A glutamate stands out from the helix at the centre of this site, an acidic side chain next to valines, a glycine, a methionine and a proline. It belongs to a MarR family transcriptional regulator from Alphaproteobacteria, the target of a 76-residue minibinder. All structures and binding outcomes here are predictions, with no measurements behind them.

Target sequence: MDNDKNNQPSKLNDPTLFTFFNEIGIIDQLARTAFERVLPKGLTVPQFSVLNHFVRLGGPRTPAQLANSFQVSRATMTNTLKRLDDAGFIVAERDPNDGRSKKIDITQSGRDIREVAVGSLMPLLAEMSTRFDLSAIATLIPTLQAVRIELDNSRELAGEVAARQKDQ

Starting binder: SLDEKFEKNIEILMKKFGDNPEMRGMIKYIKYEGNEKVKKAFASEIKKYEEKGLLDDEEAMKFALEEVVKVANKSQ

Backbone model:
């Protein structure tokens, strides 16, 4: 019986980060599933998220900037933007300083459907507020933000680690 | 008519509460989904709170609108 492995301190045996990321992924998927059930027919969570981004942060944005903000592929974001454009919720205009790039902005129709979507969510959010410990959630938010900021600042970390392993 | 009362009450509530983003969103969604069930539920909630003298009470009307939104969510 090899007790030495069981008694050695090792950062590789700490499940904290894996547990944390796993819980976040499950919570995110459960929340998306719940929102999809009550959002107006024909509006998906990715579409709502893009509209909400413009309402919160303003525009215009390029497709590359949006894909980066949402951590999805350019192809995925282009598809979401096409559906929003087809519905009249965004406009795309050529950048007068660079004819190859597009500037995306929200339309008034996009602002209107985003408010409609917020309204559809109100009973769900009210019910969650009665079932969740909101004080506990509020204390967790700074920690979540700190982790997000660190991951955002370290986007190249996985590539750097992988490159070192191949050089070894 | 139900349709006329619906449109009139939507306008009234938007004037009263439309500066509150949550209330504005719910009013817009109720109008957006405005089928027969939604219109009837809206009329019923308006009447209930009118009889209580609460049509100007924002918190009370928030609860009223949430009930109508639940009806709209089930009917989509």
């Amino acid at each position: 019986m090899d007790n030495d492995k069981n008694n050695q301190p090792s950062k590789l045996n700490d499940p904290t980060l894996f547990t944390f990321f796993n819980e976040i992924g499950i919570i995110d998927q459960l929340a998306r599933t719940a929102f999809e059930r009550v959002l107006p027919k024909g509006l998906t969570v990715p579409q709502f998220s893009v509209l909400n981004h413009f309402v919160r942060l303003g525009g215009p944005r390029t497709p590359a900037q949006l894909a980066n903000s949402f951590q999805v592929s350019r192809a995925t974001m282009t598809n979401t933007l096409k559906r929003l454009d087809d519905a009249g919720f965004i406009v795309a205009e050529r950048d007068p300083n660079d004819g190859r790039s597009k500037k995306i902005d929200i339309t008034q129709s996009g602002r209107d459907i985003r408010e409609v979507a917020v309204g559809s969510l109100m009973p769900l959010l009210a019910e969650m507020s009665t079932r969740f410990d909101l004080s506990a959630i509020a204390t967790l938010i700074p920690t979540l933000q700190a982790v997000r900021i660190e991951l955002d600042n370290s986007r190249e970390l996985a590539g750097e680690v992988a490159a070192r392993q191949k050089d070894q | 008519s139900l349709d006329e009362k619906f449109e009139k009450n939507i306008e009234i509530l938007m004037k009263k509460f439309g500066d509150n983003p949550e209330m504005r969103g719910m009013i817009k969604y109720i109008k957006y989904e405005g089928n027969e069930k939604v219109k009837k539920a809206f009329a019923s909630e308006i009447k209930k709170y009118e009889e209580k003298g609460l049509l100007d009470d924002e918190e009370a009307m928030k609860f009223a609108l949430e009930e109508v939104v639940k009806v709209a969510n089930k009917s989509q």

That glutamate is Glu115. From helix 2 of the starting binder, Arg24 and Lys28 form salt bridges with it, while Glu22, Met26, Tyr29 and Tyr32 lie along the target helix between Ile113 and Met122. From binder helix 4, Val69 and Lys70 meet target Pro123, and the binder's last residue, Gln76, hydrogen bonds to the target backbone around Leu39. Each trial makes one substitution in the parent, the best binder up to that point.

## Trial 1: Glu66Asp

Glu66Asp shortens an acidic side chain on binder helix 4, and computed binding goes down. Glu66 only grazes target Met122, Pro123 and Ala126, and with aspartate the binder cannot be placed reliably. Keeping the charge while losing a methylene may suit this nonpolar patch even less.

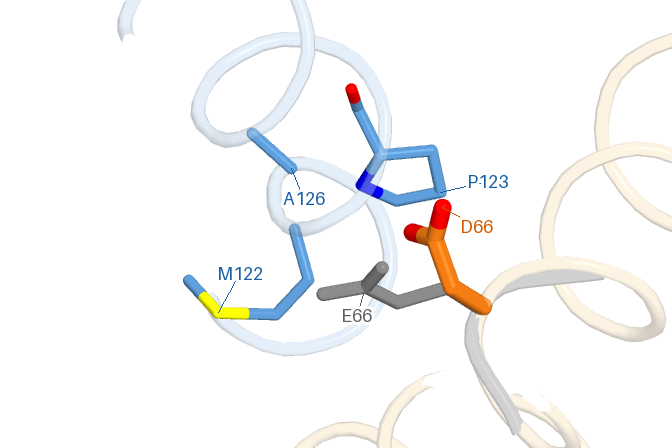
Glu66Asp is laid onto the parent's pose, with the old side chain gray, the new one orange, and target Met122, Pro123 and Ala126 blue. The close-ups each come from a single predicted structure, whose polar contacts are dashed; the text counts only contacts that most of the models share.

## Trial 2: Arg24Asn

With Arg24Asn on helix 2, predicted affinity is lower. The arginine rests against target Glu115 and pairs with its charge, whereas the variant has no dependable binding position. Asparagine is short and neutral, so it probably supplies neither the reach nor the attraction.

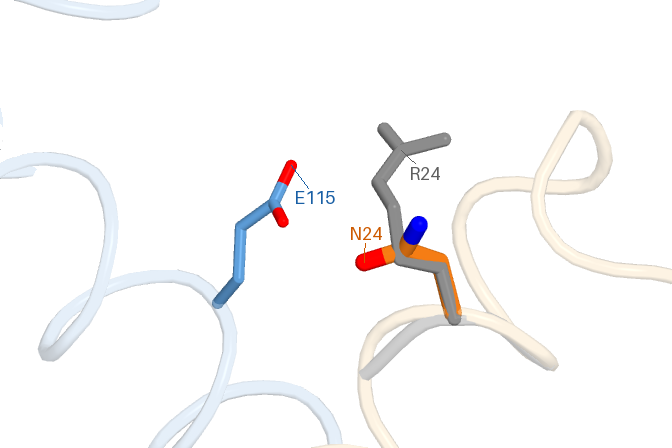
Arg24Asn is overlaid on the parent's pose beside target Glu115.

## Trial 3: Tyr32Arg

Computed binding falls when Tyr32Arg replaces an aromatic ring on helix 2 with a charged chain. The tyrosine lies against target Pro40, Ile113 and Val116, all nonpolar and likely to be poor partners for a guanidinium group. The variant's placement is too uncertain to show new contacts.

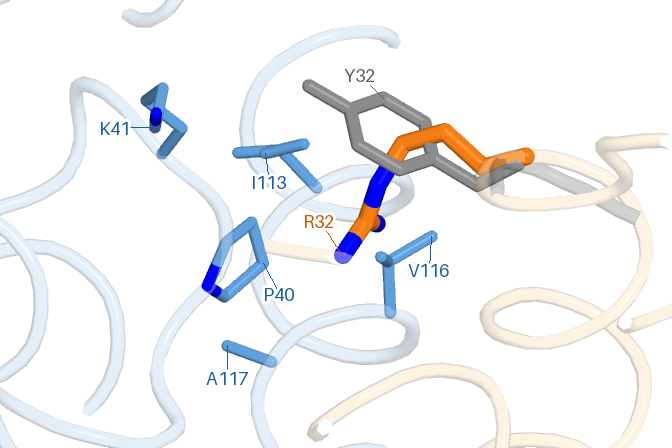
Tyr32Arg is shown on the parent's pose with target Pro40, Lys41, Ile113, Val116 and Ala117.

## Trial 4: Gly25Ala

Gly25Ala adds a methyl group to helix 2, and predicted affinity is much higher. Glycine only skims target Glu115, Val116 and Gly119, while alanine sits against Glu115 and Val118. The methyl plausibly fills a small gap, and alanine also favors a helix more than glycine does.

The gain comes despite two losses: binder Met26 leaves target Gly119, and binder Gln76 gives up its hydrogen bond to the backbone of target Leu39. Ala25 is carried forward.

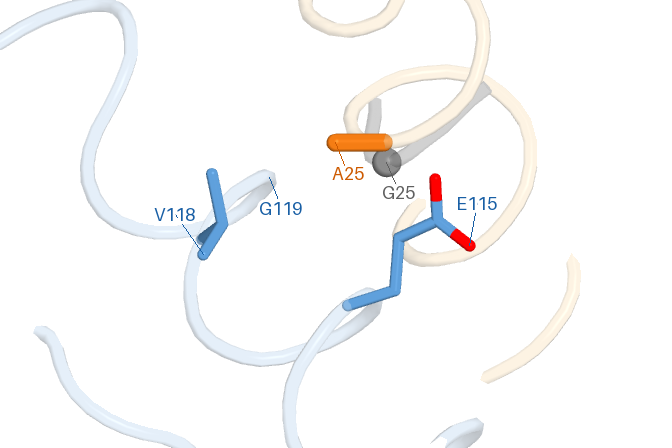
Gly25Ala appears with target Glu115, Val118 and Gly119.

## Trial 5: Ile12Phe

On helix 1, Ile12Phe sends computed binding sharply down. Ile12 has no lasting contact with the target and the variant gives no trustworthy complex, so contacts do not explain the result. The larger ring might disturb the packing of the binder's own helices.

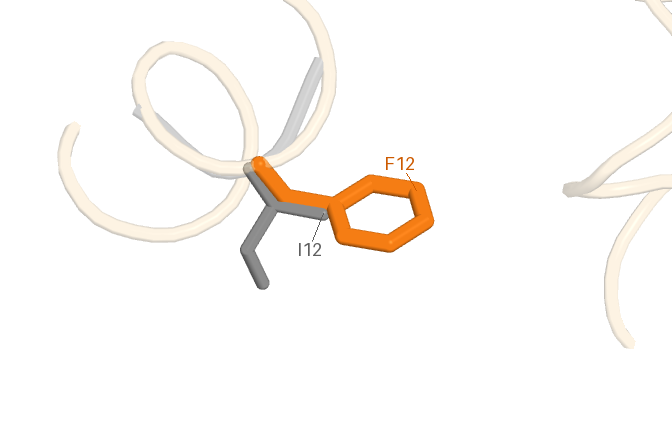
Ile12Phe is shown with no target residue near enough to draw.

## Trial 6: Glu66Ile

Predicted affinity is higher with Glu66Ile on helix 4. Where glutamate merely brushes target Met122, Pro123 and Ala126, isoleucine settles against Pro123. Taken with the aspartate result, this suggests that the patch prefers hydrocarbon to a carboxylate, which is costly to take out of water. Ile66 joins Ala25 in the parent.

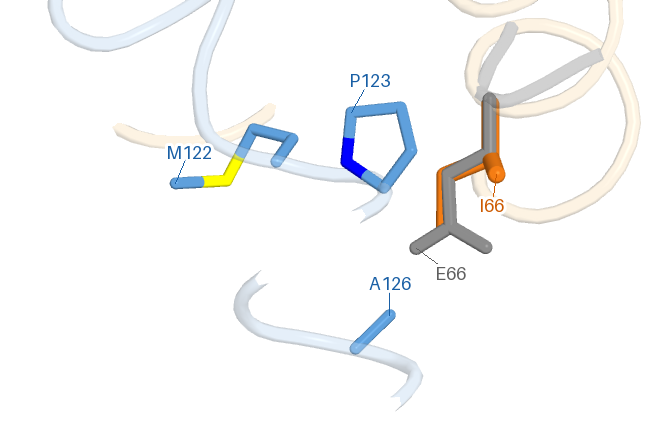
Glu66Ile is drawn beside target Met122, Pro123 and Ala126.

## Trial 7: Lys70Glu

Lys70Glu reverses a charge on helix 4, and computed binding goes down. Both side chains lean on target Pro123, and binder Gln76 even gains a backbone hydrogen bond to target Lys41, so the contacts leave the loss unexplained. The negative charge or the shorter hydrocarbon stem may be responsible. The parent keeps Lys70.

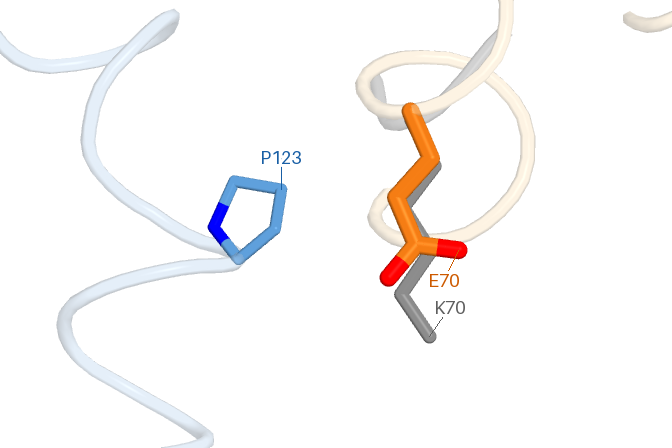
Lys70Glu is shown next to target Pro123.

## Trial 8: Arg24Lys

Arg24Lys keeps the positive charge on helix 2, and predicted affinity is lower. Lysine still lies against target Glu115, but the salt bridge is gone. Arginine reaches farther and can offer a carboxylate two hydrogen bonds at once, so geometry appears to matter along with charge.

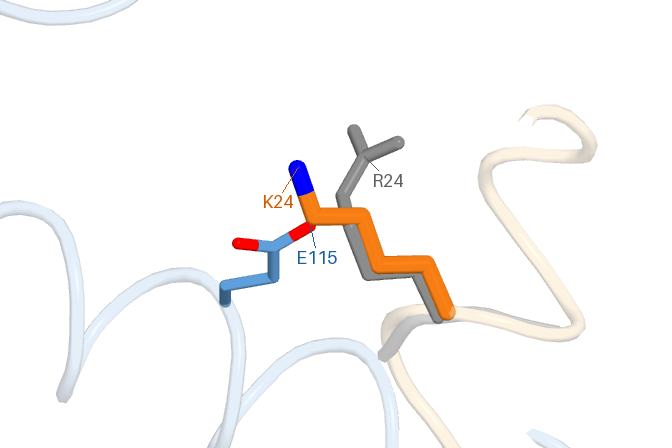
Arg24Lys appears beside target Glu115.

## Trial 9: Tyr32Lys

A large drop in computed binding follows Tyr32Lys on helix 2. In this parent the tyrosine covers target Ile113 and Val116, and with lysine no reliable arrangement emerges. As with arginine, a flexible charged chain seems a poor replacement for a broad ring over nonpolar side chains.

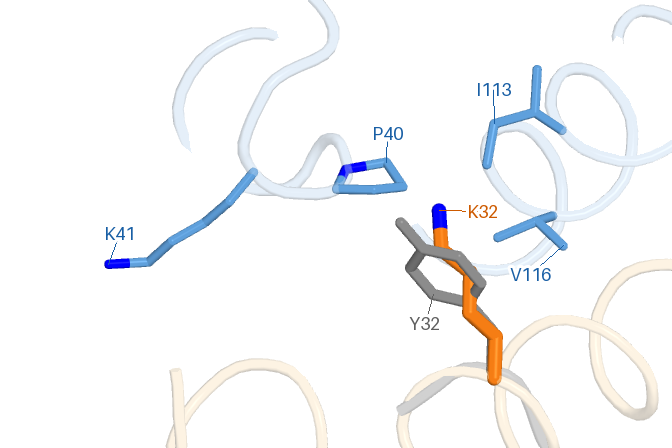
Tyr32Lys is laid onto the parent's pose near target Pro40, Lys41, Ile113 and Val116.

## Trial 10: Val69Gln

With Val69Gln on helix 4, predicted affinity is much lower. Valine fits against target Ser120 and Pro123, while the glutamine variant has no clear position on the target. Glutamine is both longer and more polar, and either property could be at fault.

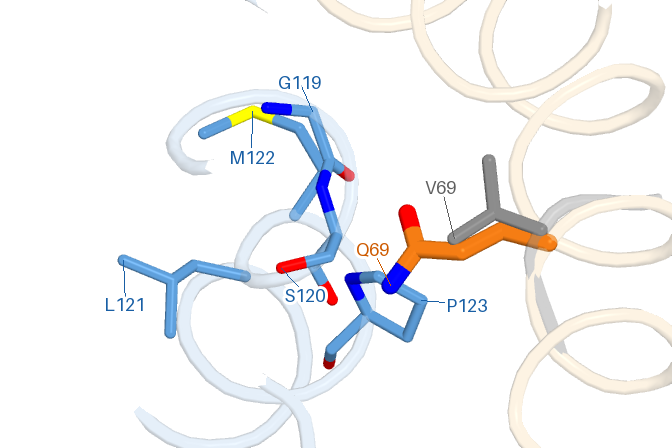
Val69Gln is overlaid on the parent's pose along target Gly119 to Pro123.

## Trial 11: Val69Met

Val69Met puts a long nonpolar side chain at the same position, and computed binding falls steeply. Valine's fit with target Ser120 and Pro123 again gives way to an uncertain complex. Since polar and nonpolar replacements both fare badly, the likely issue is limited room, which suits a compact, branched residue.

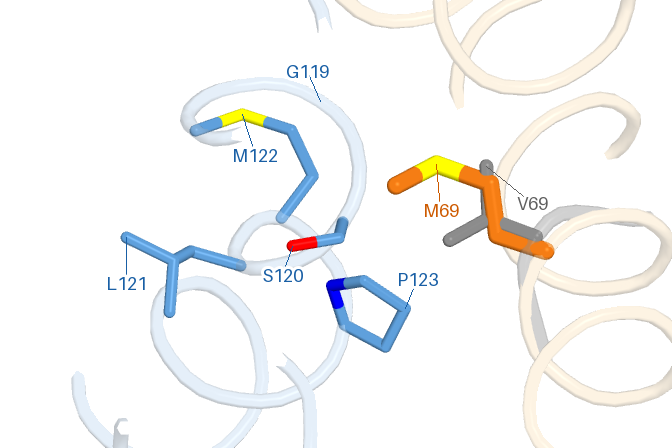
Val69Met is shown on the parent's pose with target Gly119 to Pro123.

## Trial 12: Glu33Met

Computed binding goes up with Glu33Met on helix 2. Neither residue touches the target consistently, so no direct contact accounts for the gain. Methionine may steady the binder near its Tyr29 and Tyr32, or removing a negative charge may ease the approach to the target's acidic residues. The parent now carries Ala25, Met33 and Ile66.

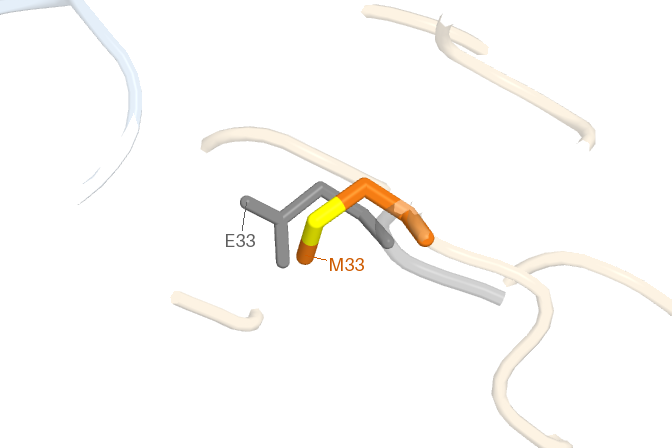
Glu33Met is pictured with no target residue close enough to include.

## Trial 13: Met26Phe

Met26Phe on helix 2 leaves predicted affinity far lower. The binder's methionine rests on target Met122, and the phenylalanine variant cannot be positioned with confidence. Both residues are hydrophobic, which points to shape: a rigid ring may not fit where a flexible chain does.

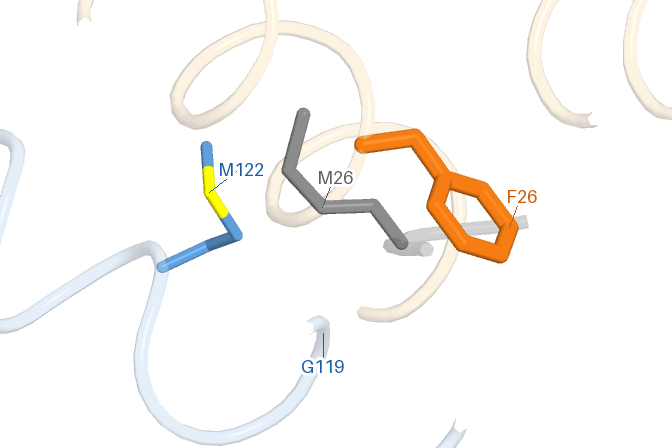
Met26Phe is drawn with target Gly119 and Met122.

## Trial 14: Arg24Ile

When Arg24Ile puts a branched hydrocarbon on helix 2, computed binding goes down sharply. Arginine provides both packing and a salt bridge at target Glu115, and the variant's contacts are unresolved. Isoleucine cannot pair with a carboxylate, which probably explains why it helps by the target's proline but not here.

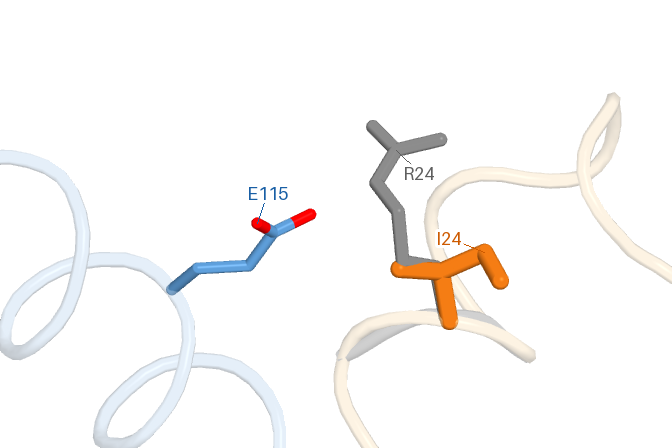
Arg24Ile is laid onto the parent's pose next to target Glu115.

## Trial 15: Arg24Gln

Predicted affinity is much lower with Arg24Gln. The parent's salt bridge to target Glu115 cannot form, and no convincing complex results. Glutamine can donate hydrogen bonds, but the four replacements tried here together suggest a need for both the charge and the reach of arginine.

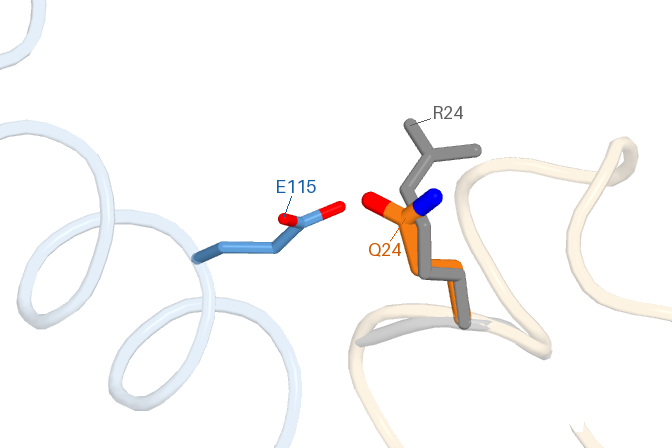
Arg24Gln is overlaid on the parent's pose with target Glu115.

## Trial 16: Lys70Asp

Lys70Asp on helix 4 brings computed binding down a long way. Lysine lies against target Pro123, whereas the aspartate variant's placement is doubtful. Both acids tried here lose ground, so negative charge may be unwelcome, and aspartate may also be too short to keep the proline contact that glutamate retains.

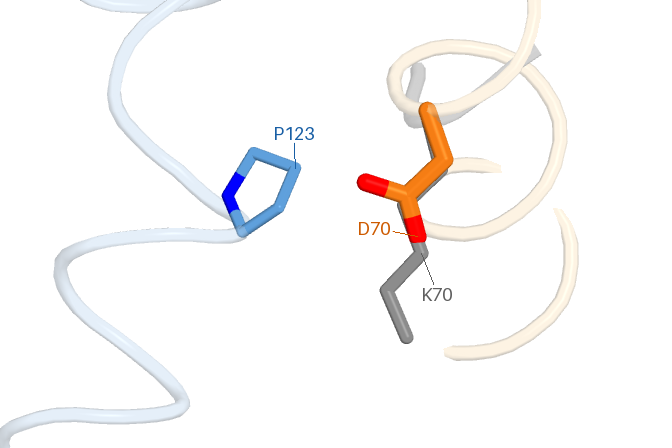
Lys70Asp appears beside target Pro123.

## Trial 17: Tyr32Leu

Tyr32Leu exchanges the ring on helix 2 for an aliphatic side chain, and predicted affinity is far lower. Tyrosine spans target Ile113 and Val116, while leucine yields no well-defined complex. With arginine and lysine also worse, the inference is that the ring's size and shape, or perhaps its hydroxyl, matter beyond simple hydrophobicity.

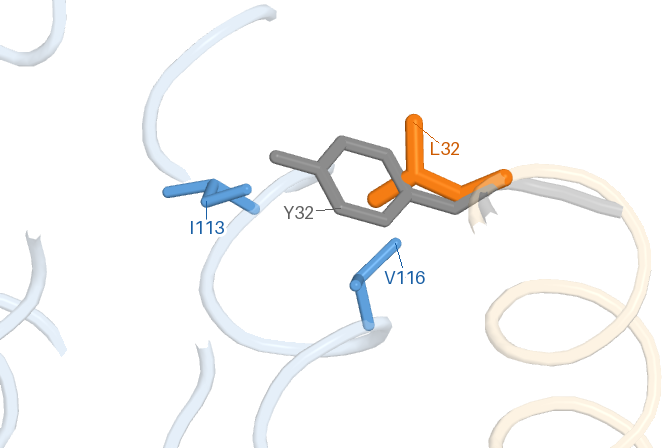
Tyr32Leu is shown on the parent's pose with target Ile113 and Val116.

## The resulting design

The best design carries Gly25Ala, Glu33Met and Glu66Ile. Its predicted affinity is much higher than that of the starting binder, and its interface is modelled with confidence.

Final binder: SLDEKFEKNIEILMKKFGDNPEMRAMIKYIKYMGNEKVKKAFASEIKKYEEKGLLDDEEAMKFALIEVVKVANKSQ

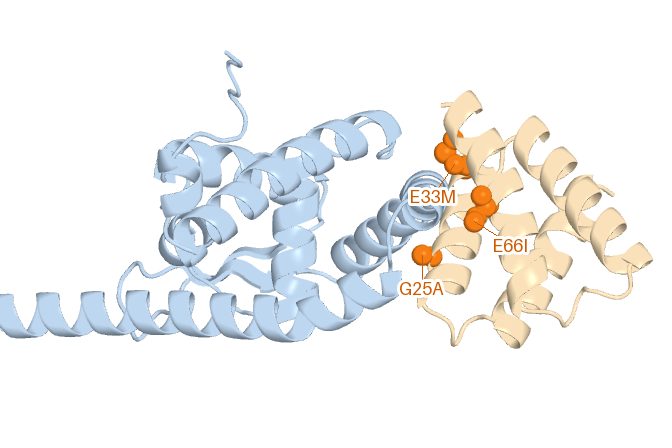
The whole final complex has the target in pale blue and the binder in pale orange, with the side chains changed by Gly25Ala, Glu33Met and Glu66Ile as orange spheres.

## What this target wants

The predictions favor two binder helices covering the target from Ile113 to Pro123, with positive charge directed at Glu115. On helix 2, that means arginine at position 24, joined at the glutamate by Lys28, and alanine at 25 against target Glu115 and Val118. It also means a flexible methionine at 26 on target Met122 and tyrosine at 32 over target Ile113 and Val116. On helix 4, they favor surrounding target Pro123 with a nonpolar isoleucine at 66, a compact valine at 69 and a long lysine at 70.

Away from the contacts, methionine is preferred to glutamate at binder position 33. Binder Glu22, Lys28, Tyr29, Asn73 and Gln76 all touch the target, the last two through hydrogen bonds to its Ser120 and Lys41 backbone, but their preferences are untested.

The binder changes that the predictions argue against are replacing Arg24, even with lysine, trading Tyr32 for a charged or aliphatic chain, lengthening Val69, placing an acid at 66 or 70, and putting phenylalanine at 12 or 26.